User: The target is an endonuclease from unclassified Okeania.

Target sequence: MRSKTNKFNAVKTTANGIKFDSKYESQVYLKLRHILRLESIHCHHRAAYLGENGPDKRLCISNAYWRVDFMIKDGSKSLFAIEAKGRFTQPDKFKFLLWELYQNIPLIVVHSERNKPRGLHSSGLVHFLVWEQFNLMSGKDLVELVKVIKNRCRG

Starting minibinder sequence: GRSDEAFERVVGEAQELYDRVLGPTDDPEEVAEQKELQRQLLVEIIALFEEHGHDDDVTEEELEALAARIMRDVRRMLRRFLALRRAAR

Predicted complex (target, then binder):
Amino acid sequence: MRSKTNKFNAVKTTANGIKFDSKYESQVYLKLRHILRLESIHCHHRAAYLGENGPDKRLCISNAYWRVDFMIKDGSKSLFAIEAKGRFTQPDKFKFLLWELYQNIPLIVVHSERNKPRGLHSSGLVHFLVWEQFNLMSGKDLVELVKVIKNRCRG
Amino acid sequence: GRSDEAFERVVGEAQELYDRVLGPTDDPEEVAEQKELQRQLLVEIIALFEEHGHDDDVTEEELEALAARIMRDVRRMLRRFLALRRAAR
């Protein structure tokens, strides 16, 4: 889902020639561009739901992927992902659990204070962050958060 | 919302069909394979719901059509799985 017009909750917004599903997604992009190098920000990155080293190849019958809003990379290496959520849905709960199971980098889910993720908590690789706090962070703050998330997962 | 309720119904329908098609097993390899199939079924359901929208804009007719499409895909995936398991014997 992504890249195409979504009628119900999205107002199509363009920033830097990139079309976003919502104004909220574009605000997160503009913040990221302000604090990170432009070339490190990869929009609408395809991440296989079941990971690159995912299911038993003998049994693999699904090739579905998640179009993650932002993947932050150093060259070809994926460092962490950011998802802008204006609204949480039932599929989202399962998407975050699948991330925990099949991905090996942090996912930071940026959301508004009013739209808190019900029944979901920062754990493992998935970390929920309020927009207002995210908006105050520097690039150094963001990198440090990523380190904290990784250390939490290693125990 | 209605899209969330439709999603939960489809997951439930897929689980019921899964249970009818695949009985319990005590073979550890078969257990692992069935758990993986369940995750793959869930991923396909998620992907189709993500592609076709959210509660605020979709009509009940669109959700029913989406559910029907998903259940056809689920049946296809279950038949594919059974064929793969049969070929491995």
């Amino acid at each position: 889902m992504r890249s195409k017009t979504n009628k119900f909750n999205a107002v199509k917004t363009t920033a830097n020639g990139i079309k976003f599903d919502s104004k909220y997604e574009s605000q997160v992009y503009l913040k990221l561009r302000h604090i990170l190098r432009l070339e490190s920000i990869h929009c609408h990155h395809r991440a296989a739901y079941l990971g690159e080293n995912g299911p038993d190849k003998r049994l693999c019958i699904s090739n579905a992927y998640w179009r993650v809003d932002f993947m932050i990379k150093d060259g070809s290496k994926s460092l962490f992902a950011i998802e802008a959520k204006g609204r949480f849905t039932q599929p989202d709960k399962f998407k975050f659990l699948l991330w925990e199971l099949y991905q090996n980098i942090p996912l930071i889910v940026v959301h508004s204070e009013r739209n808190k993720p019900r029944g979901l908590h920062s754990s493992g690789l998935v970390h929920f962050l309020v927009w207002e706090q995210f908006n105050l962070m520097s690039g150094k703050d963001l990198v440090e958060l990523v380190k904290v998330i990784k250390n939490r997962c290693r125990g | 919302g209605r899209s969330d309720e439709a999603f939960e119904r489809v997951v439930g329908e897929a689980q019921e069909l899964y249970d009818r098609v695949l009985g319990p097993t005590d073979d550890p390899e078969e257990v692992a394979e069935q758990k993986e199939l369940q995750r793959q079924l869930l991923v396909e359901i998620i992907a189709l719901f993500e592609e076709h929208g959210h509660d605020d804009d979709v009509t009940e007719e669109e959700l029913e059509a989406l559910a029907a499409r998903i259940m056809r895909d689920v049946r296809r995936m279950l038949r594919r799985f059974l064929a793969l398991r049969r070929a491995a014997r």

Model: However plausible, the structures and binding effects discussed here are all computed, not measured.

User: The first candidate carries E8M and F49W. In the binder, E8 on helix 1 rests against target Q90, while F49 on helix 2 has no steady partner. Would these replacements help or hurt the interaction?

Model: Help, by prediction, so this becomes the parent sequence. M8 keeps target Q90 and adds F94, while W49 grazes target P91. Extra nonpolar packing may explain the gain, though neither replacement is tested alone.

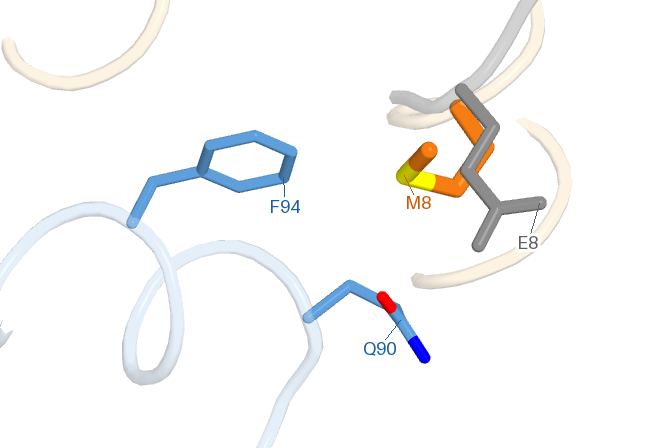
E8M beside target Q90 and F94, with the old side chain gray, the new one orange and target residues blue. Each close-up shows one of several predicted models, with close polar atoms joined by dashes; the description keeps to bonds found in a majority of the models.

User: Binder D4 contacts target T89 and Q90, hydrogen-bonding to the latter's backbone, and binder L37 brushes target I61. Is D4S with L37K expected to increase affinity?

Model: No; a decrease is expected. The binder docks differently, with S4 against target A64 and K37 unengaged. Losing the aspartate's backbone bond may unseat helix 1.

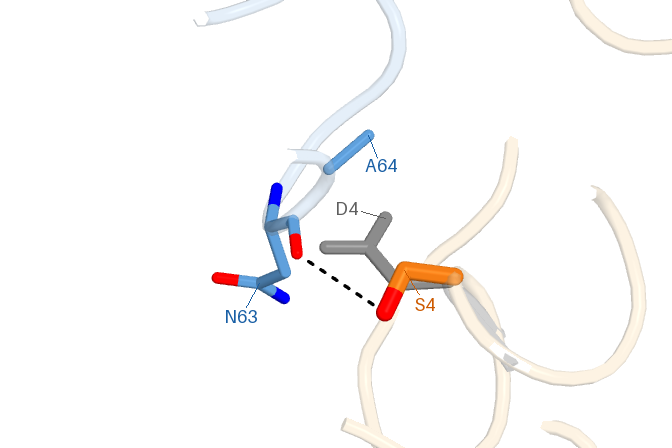
D4S near target N63 and A64, with the old binder overlaid on the new pose.

User: Binder F7 nestles against target Q90, P91 and F94, and binder loop residue D56 forms a salt bridge with target R87. Does F7K with D56E weaken the interaction?

Model: Yes, it is predicted to weaken greatly, and no reliable docking emerges. D56E preserves its charge, so the likelier culprit is lysine replacing an aromatic ring on a largely nonpolar patch.

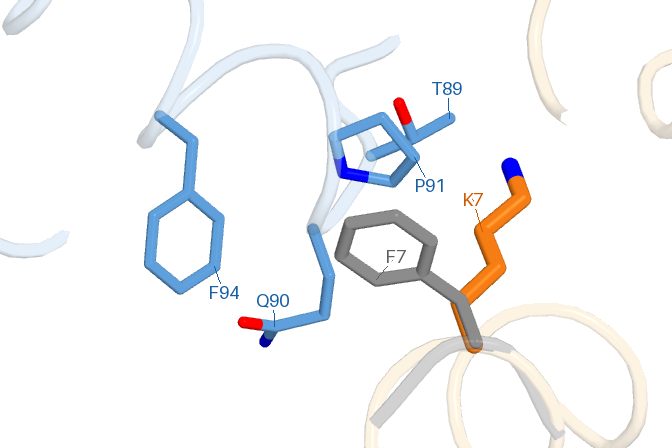
F7K overlaid on the parent's pose, by target T89, Q90, P91 and F94.

User: Tighter or looser binding after D4I and R39Y? Binder D4 holds the target's Q90 backbone, and R39, on helix 2, leans on and hydrogen-bonds to target Y102.

Model: Much looser, as modelled. In a different pose, I4 meets target A64 and Y39 meets target L101. Isoleucine's side chain cannot hydrogen-bond as aspartate does, which may contribute.

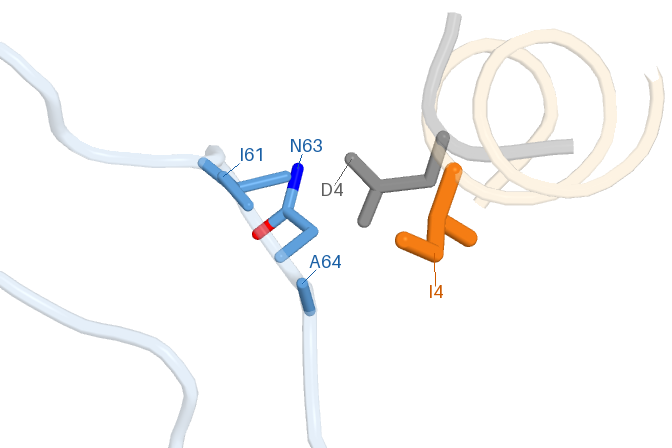
D4I near target I61, N63 and A64, with the old binder overlaid on the new pose.

User: What do L41I, E44M and D57E do to affinity? In the binder, L41 has no steady partner, E44 hydrogen-bonds to target S62, and D57 skims target M1.

Model: They lower the predicted affinity. None of the new residues holds a contact, the binder shifts, and its Q40 loses backbone bonds to target I61 and S62. E44's polar contact plausibly keeps helix 2 aligned with this target loop.

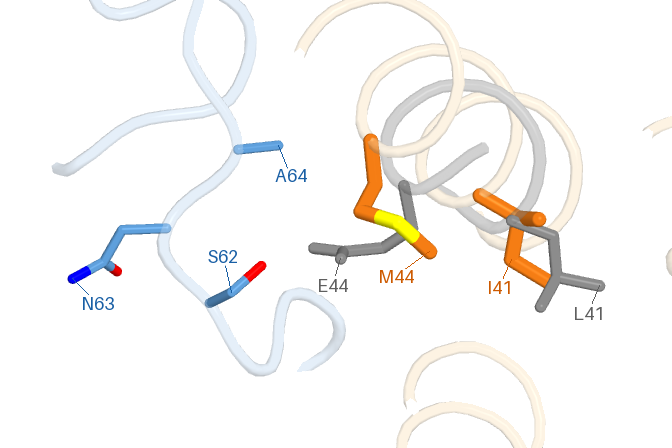
E44M and L41I with target S62, N63 and A64.

User: Is D4H with F81L an upgrade over the parent sequence? Binder D4 sits against target T89 and Q90, while F81, on helix 3, lightly touches target L59 and I61.

Model: No, it's a large predicted downgrade, with no dependable pose to inspect. Histidine may fit poorly where the small aspartate meets the target backbone, although F81L could also matter.

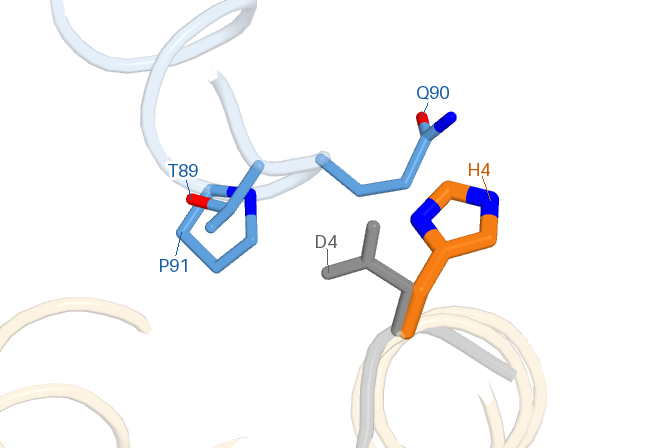
D4H overlaid on the parent's pose, by target T89, Q90 and P91.

User: Would D4Q with W49M help or hurt? Binder D4 bonds to target Q90, and binder W49 only grazes target P91.

Model: Hurt, and badly, according to the prediction. The binder's placement becomes uncertain. Glutamine can hydrogen-bond, so aspartate's shorter reach or charge may be important, but losing the tryptophan clouds that reading.

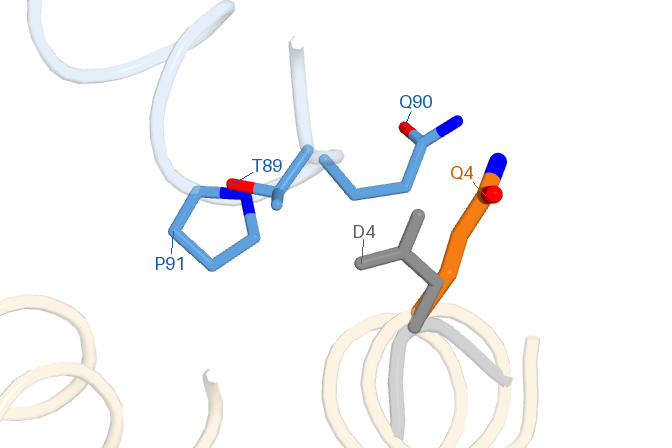
D4Q overlaid on the parent's pose, by target T89, Q90 and P91.

User: Binder R39 bonds to target Y102, V43 lies against target Y49 and L98, and D57 skims target M1. Are R39Q, V43T and D57E expected to increase affinity?

Model: No; a steep decrease is expected, without a convincing complex. Glutamine may cover target Y102 less well, and threonine would bring a hydroxyl into nonpolar surroundings.

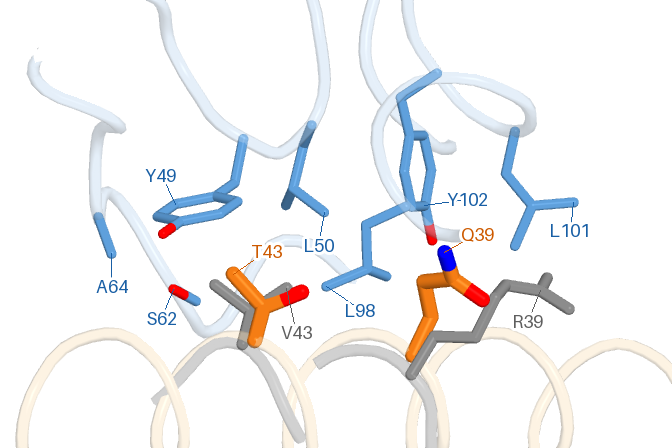
R39Q and V43T overlaid on the parent's pose, with target residues including Y49, L98 and Y102.

User: Does L37F with D56N weaken the interaction? Binder L37 brushes target I61, and binder D56 pairs with target R87.

Model: No, the predicted strength is essentially unaffected. In a shifted pose, F37 rests on target L59, while N56 loses the salt bridge and only grazes target R2. Gains and losses may cancel.

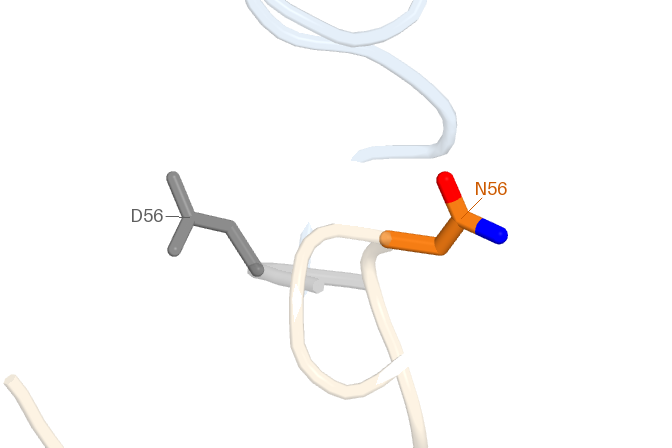
D56N, with the old binder overlaid on the new pose and no target residue near enough to draw.

User: Tighter or looser after R39Q, W49E and D55F? Binder R39 engages target Y102, W49 brushes target P91, and the binder's loop residue D55 has no lasting contact.

Model: Far looser, as computed, with no trustworthy pose to explain it. R39Q again accompanies a poor result, but a new charge beside target P91 could also be costly.

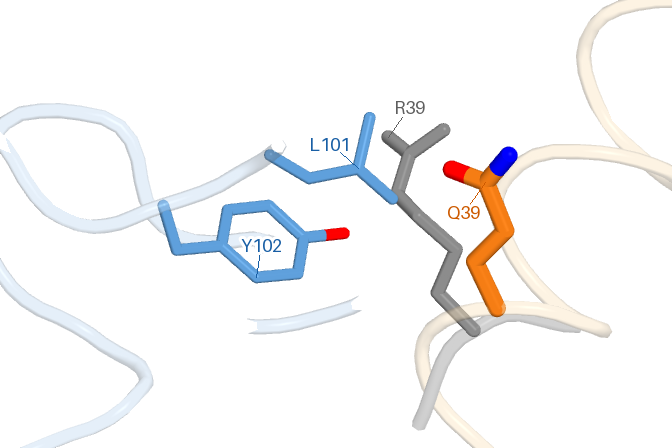
R39Q with target L101 and Y102.

User: Binder E44 bonds to target S62, and binder E50 forms a salt bridge with target K95 near the like-charged D92. What do E44M and E50D do to affinity?

Model: They lower it in the prediction. D50 retains the salt bridge, but M44 finds no partner, and the shifted binder's Q40 loses its bond to the target's L59 backbone. This again suggests that position 44 needs its polar contact.

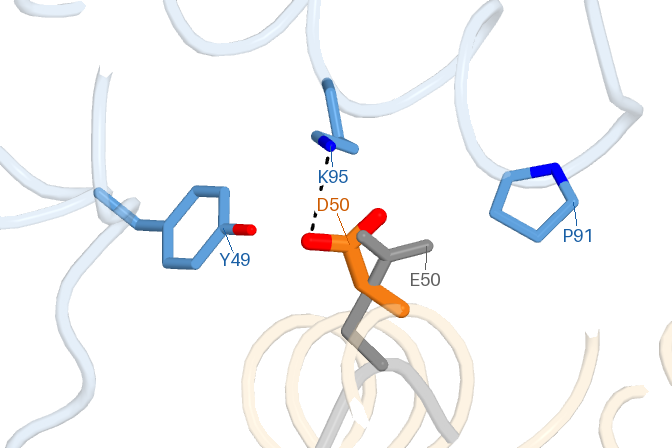
E50D with target Y49, P91 and K95.

User: Is E36L with L84E an upgrade? Binder E36 touches target P55 and L59 and hydrogen-bonds to Y102, while L84, on helix 3, skims target R58.

Model: No, it's a predicted sideways move. The binder shifts, and E84 forms a salt bridge with target R58, but L36 merely brushes target L50 and Y102. The new charge pair may offset the lost contacts.

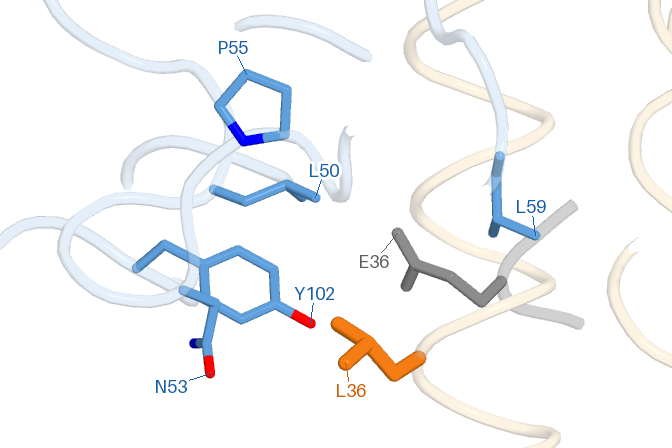
E36L with target L50, N53, P55, L59 and Y102.

User: Would E36H with V43A help or hurt? Binder E36 contacts target P55, L59 and Y102, and binder V43 meets target Y49 and L98.

Model: Help, as modelled, and both join the parent sequence. H36 keeps target P55 and A43 keeps target Y49. Nearby, binder R39, Q40 and E44 gain packing against target L101, S62 and A64, respectively. The smaller alanine may let helix 2 settle closer, though histidine's share cannot be separated.

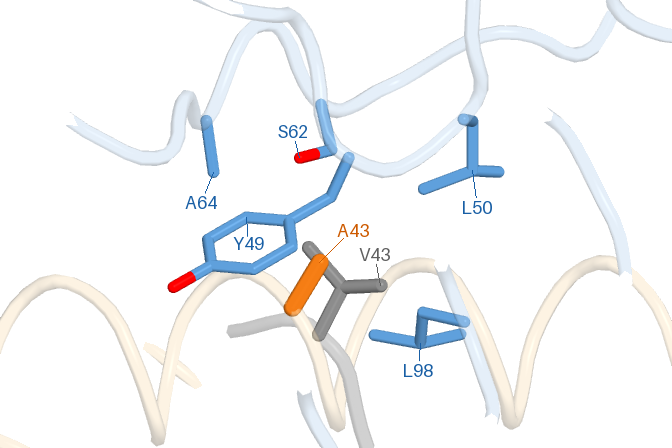
V43A with target Y49, L50, S62, A64 and L98.

User: Binder D4 still holds the target's Q90 backbone, and R80, on helix 3, leans on target I61. Is D4M with R80K expected to increase affinity?

Model: No; a large decrease is expected, and the docking is unreliable. R80K keeps its charge, so suspicion falls mainly on losing the aspartate.

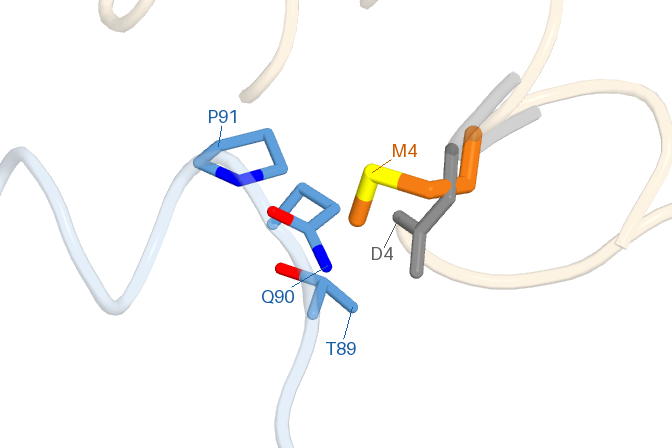
D4M overlaid on the parent's pose, by target T89, Q90 and P91.

User: Does D4Y with H36V weaken the interaction? Binder D4 contacts target T89 and Q90, and binder H36 rests on target P55.

Model: Yes, severely by prediction, leaving no credible pose. Tyrosine may be too bulky to mimic aspartate's backbone bond, though valine could contribute too.

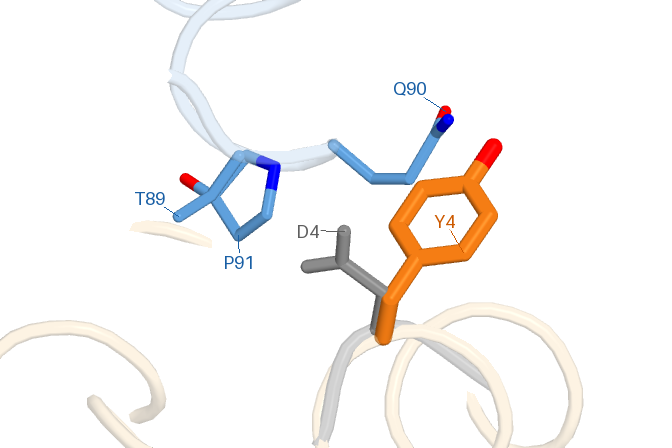
D4Y overlaid on the parent's pose, by target T89, Q90 and P91.

User: Tighter or looser after R39F, I46L and A47Q, all on helix 2? Binder R39 lies across target L98, L101 and Y102, bonding to the last. Binder I46 touches target Y49, F94 and K95, and binder A47 grazes target Y49, A64 and Y65.

Model: Tighter, as predicted, making this the parent sequence. F39 covers the same partners without the hydrogen bond, while binder H36 gains one to target Y102. L46 adds target P91, and Q47 presses against target A64 and Y65, bonding to the latter's backbone. Fuller packing and the new bonds plausibly share the benefit.

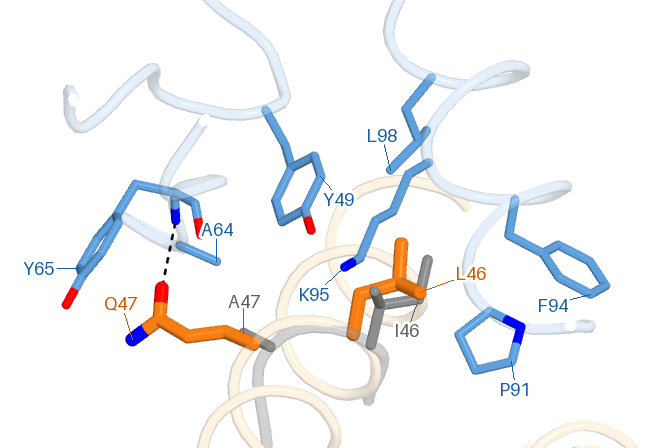
I46L and A47Q with target residues including Y49, Y65, P91 and F94.

User: What do L42H, A43L and Q47N do to affinity? Binder L42 lies on target F94 and L98, A43 touches target Y49, and Q47 engages target A64 and Y65.

Model: They sharply lower the computed affinity. H42 keeps its partners, L43 reaches target A64, Y65 and W66, and N47 retains the backbone bond. However, the binder shifts, with M8 leaving target F94 and H36 leaving target Y102. Leucine may wedge the helix aside, and histidine may be too polar for its patch.

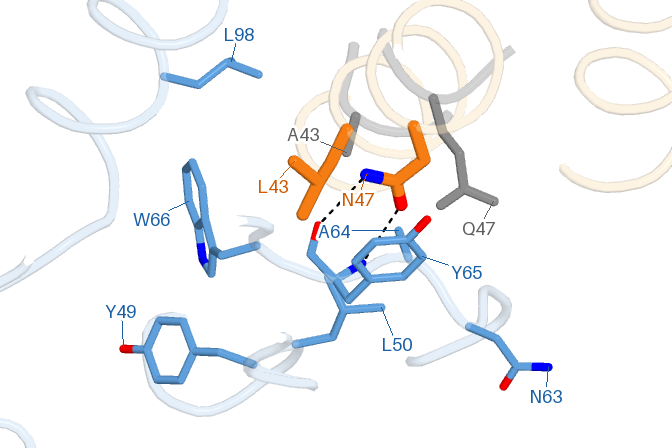
A43L and Q47N with target residues including Y49, A64, Y65 and W66.

User: Which design is best overall?

Model: The one carrying E8M, E36H, R39F, V43A, I46L, A47Q and F49W, which is predicted to bind far better than the start, with a confidently modelled interface.

Final sequence: GRSDEAFMRVVGEAQELYDRVLGPTDDPEEVAEQKHLQFQLLAEILQLWEEHGHDDDVTEEELEALAARIMRDVRRMLRRFLALRRAAR

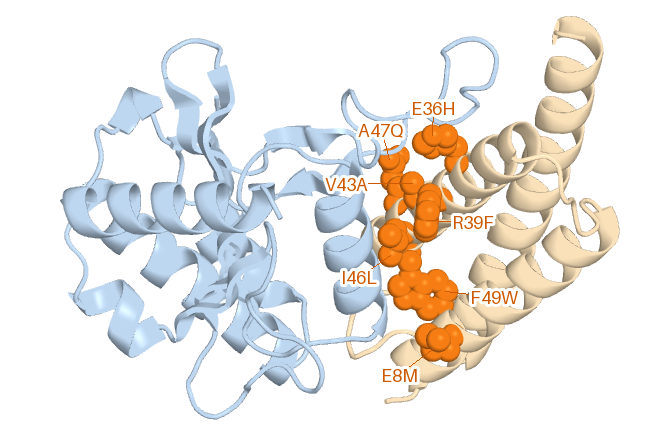
The whole final complex, with the target pale blue, the binder pale orange and side chains differing from the start as orange spheres.

User: What does this target want from a binder?

Model: On helix 1, the predictions favor D4 bonding to the target's Q90 backbone, with nonpolar F7 and M8 against target F94. On helix 2, they favor hydrophobic F39, L42 and L46 along the target helix spanning P91 to Y102, and a small residue at 43. Polar side chains supply hydrogen bonds: binder H36 to target Y102, Q40 and E44 to the target loop around S62, and Q47 to the target's Y65 backbone. Binder E50 and D56 pair with target K95 and R87, while helix 3 covers target L59 and I61.

The predictions argue against replacing D4, putting lysine at 7 or glutamine at 39, trading E44 for methionine, or adding polarity or bulk at 42 and 43. Because replacements always come in groups, each preference remains an inference.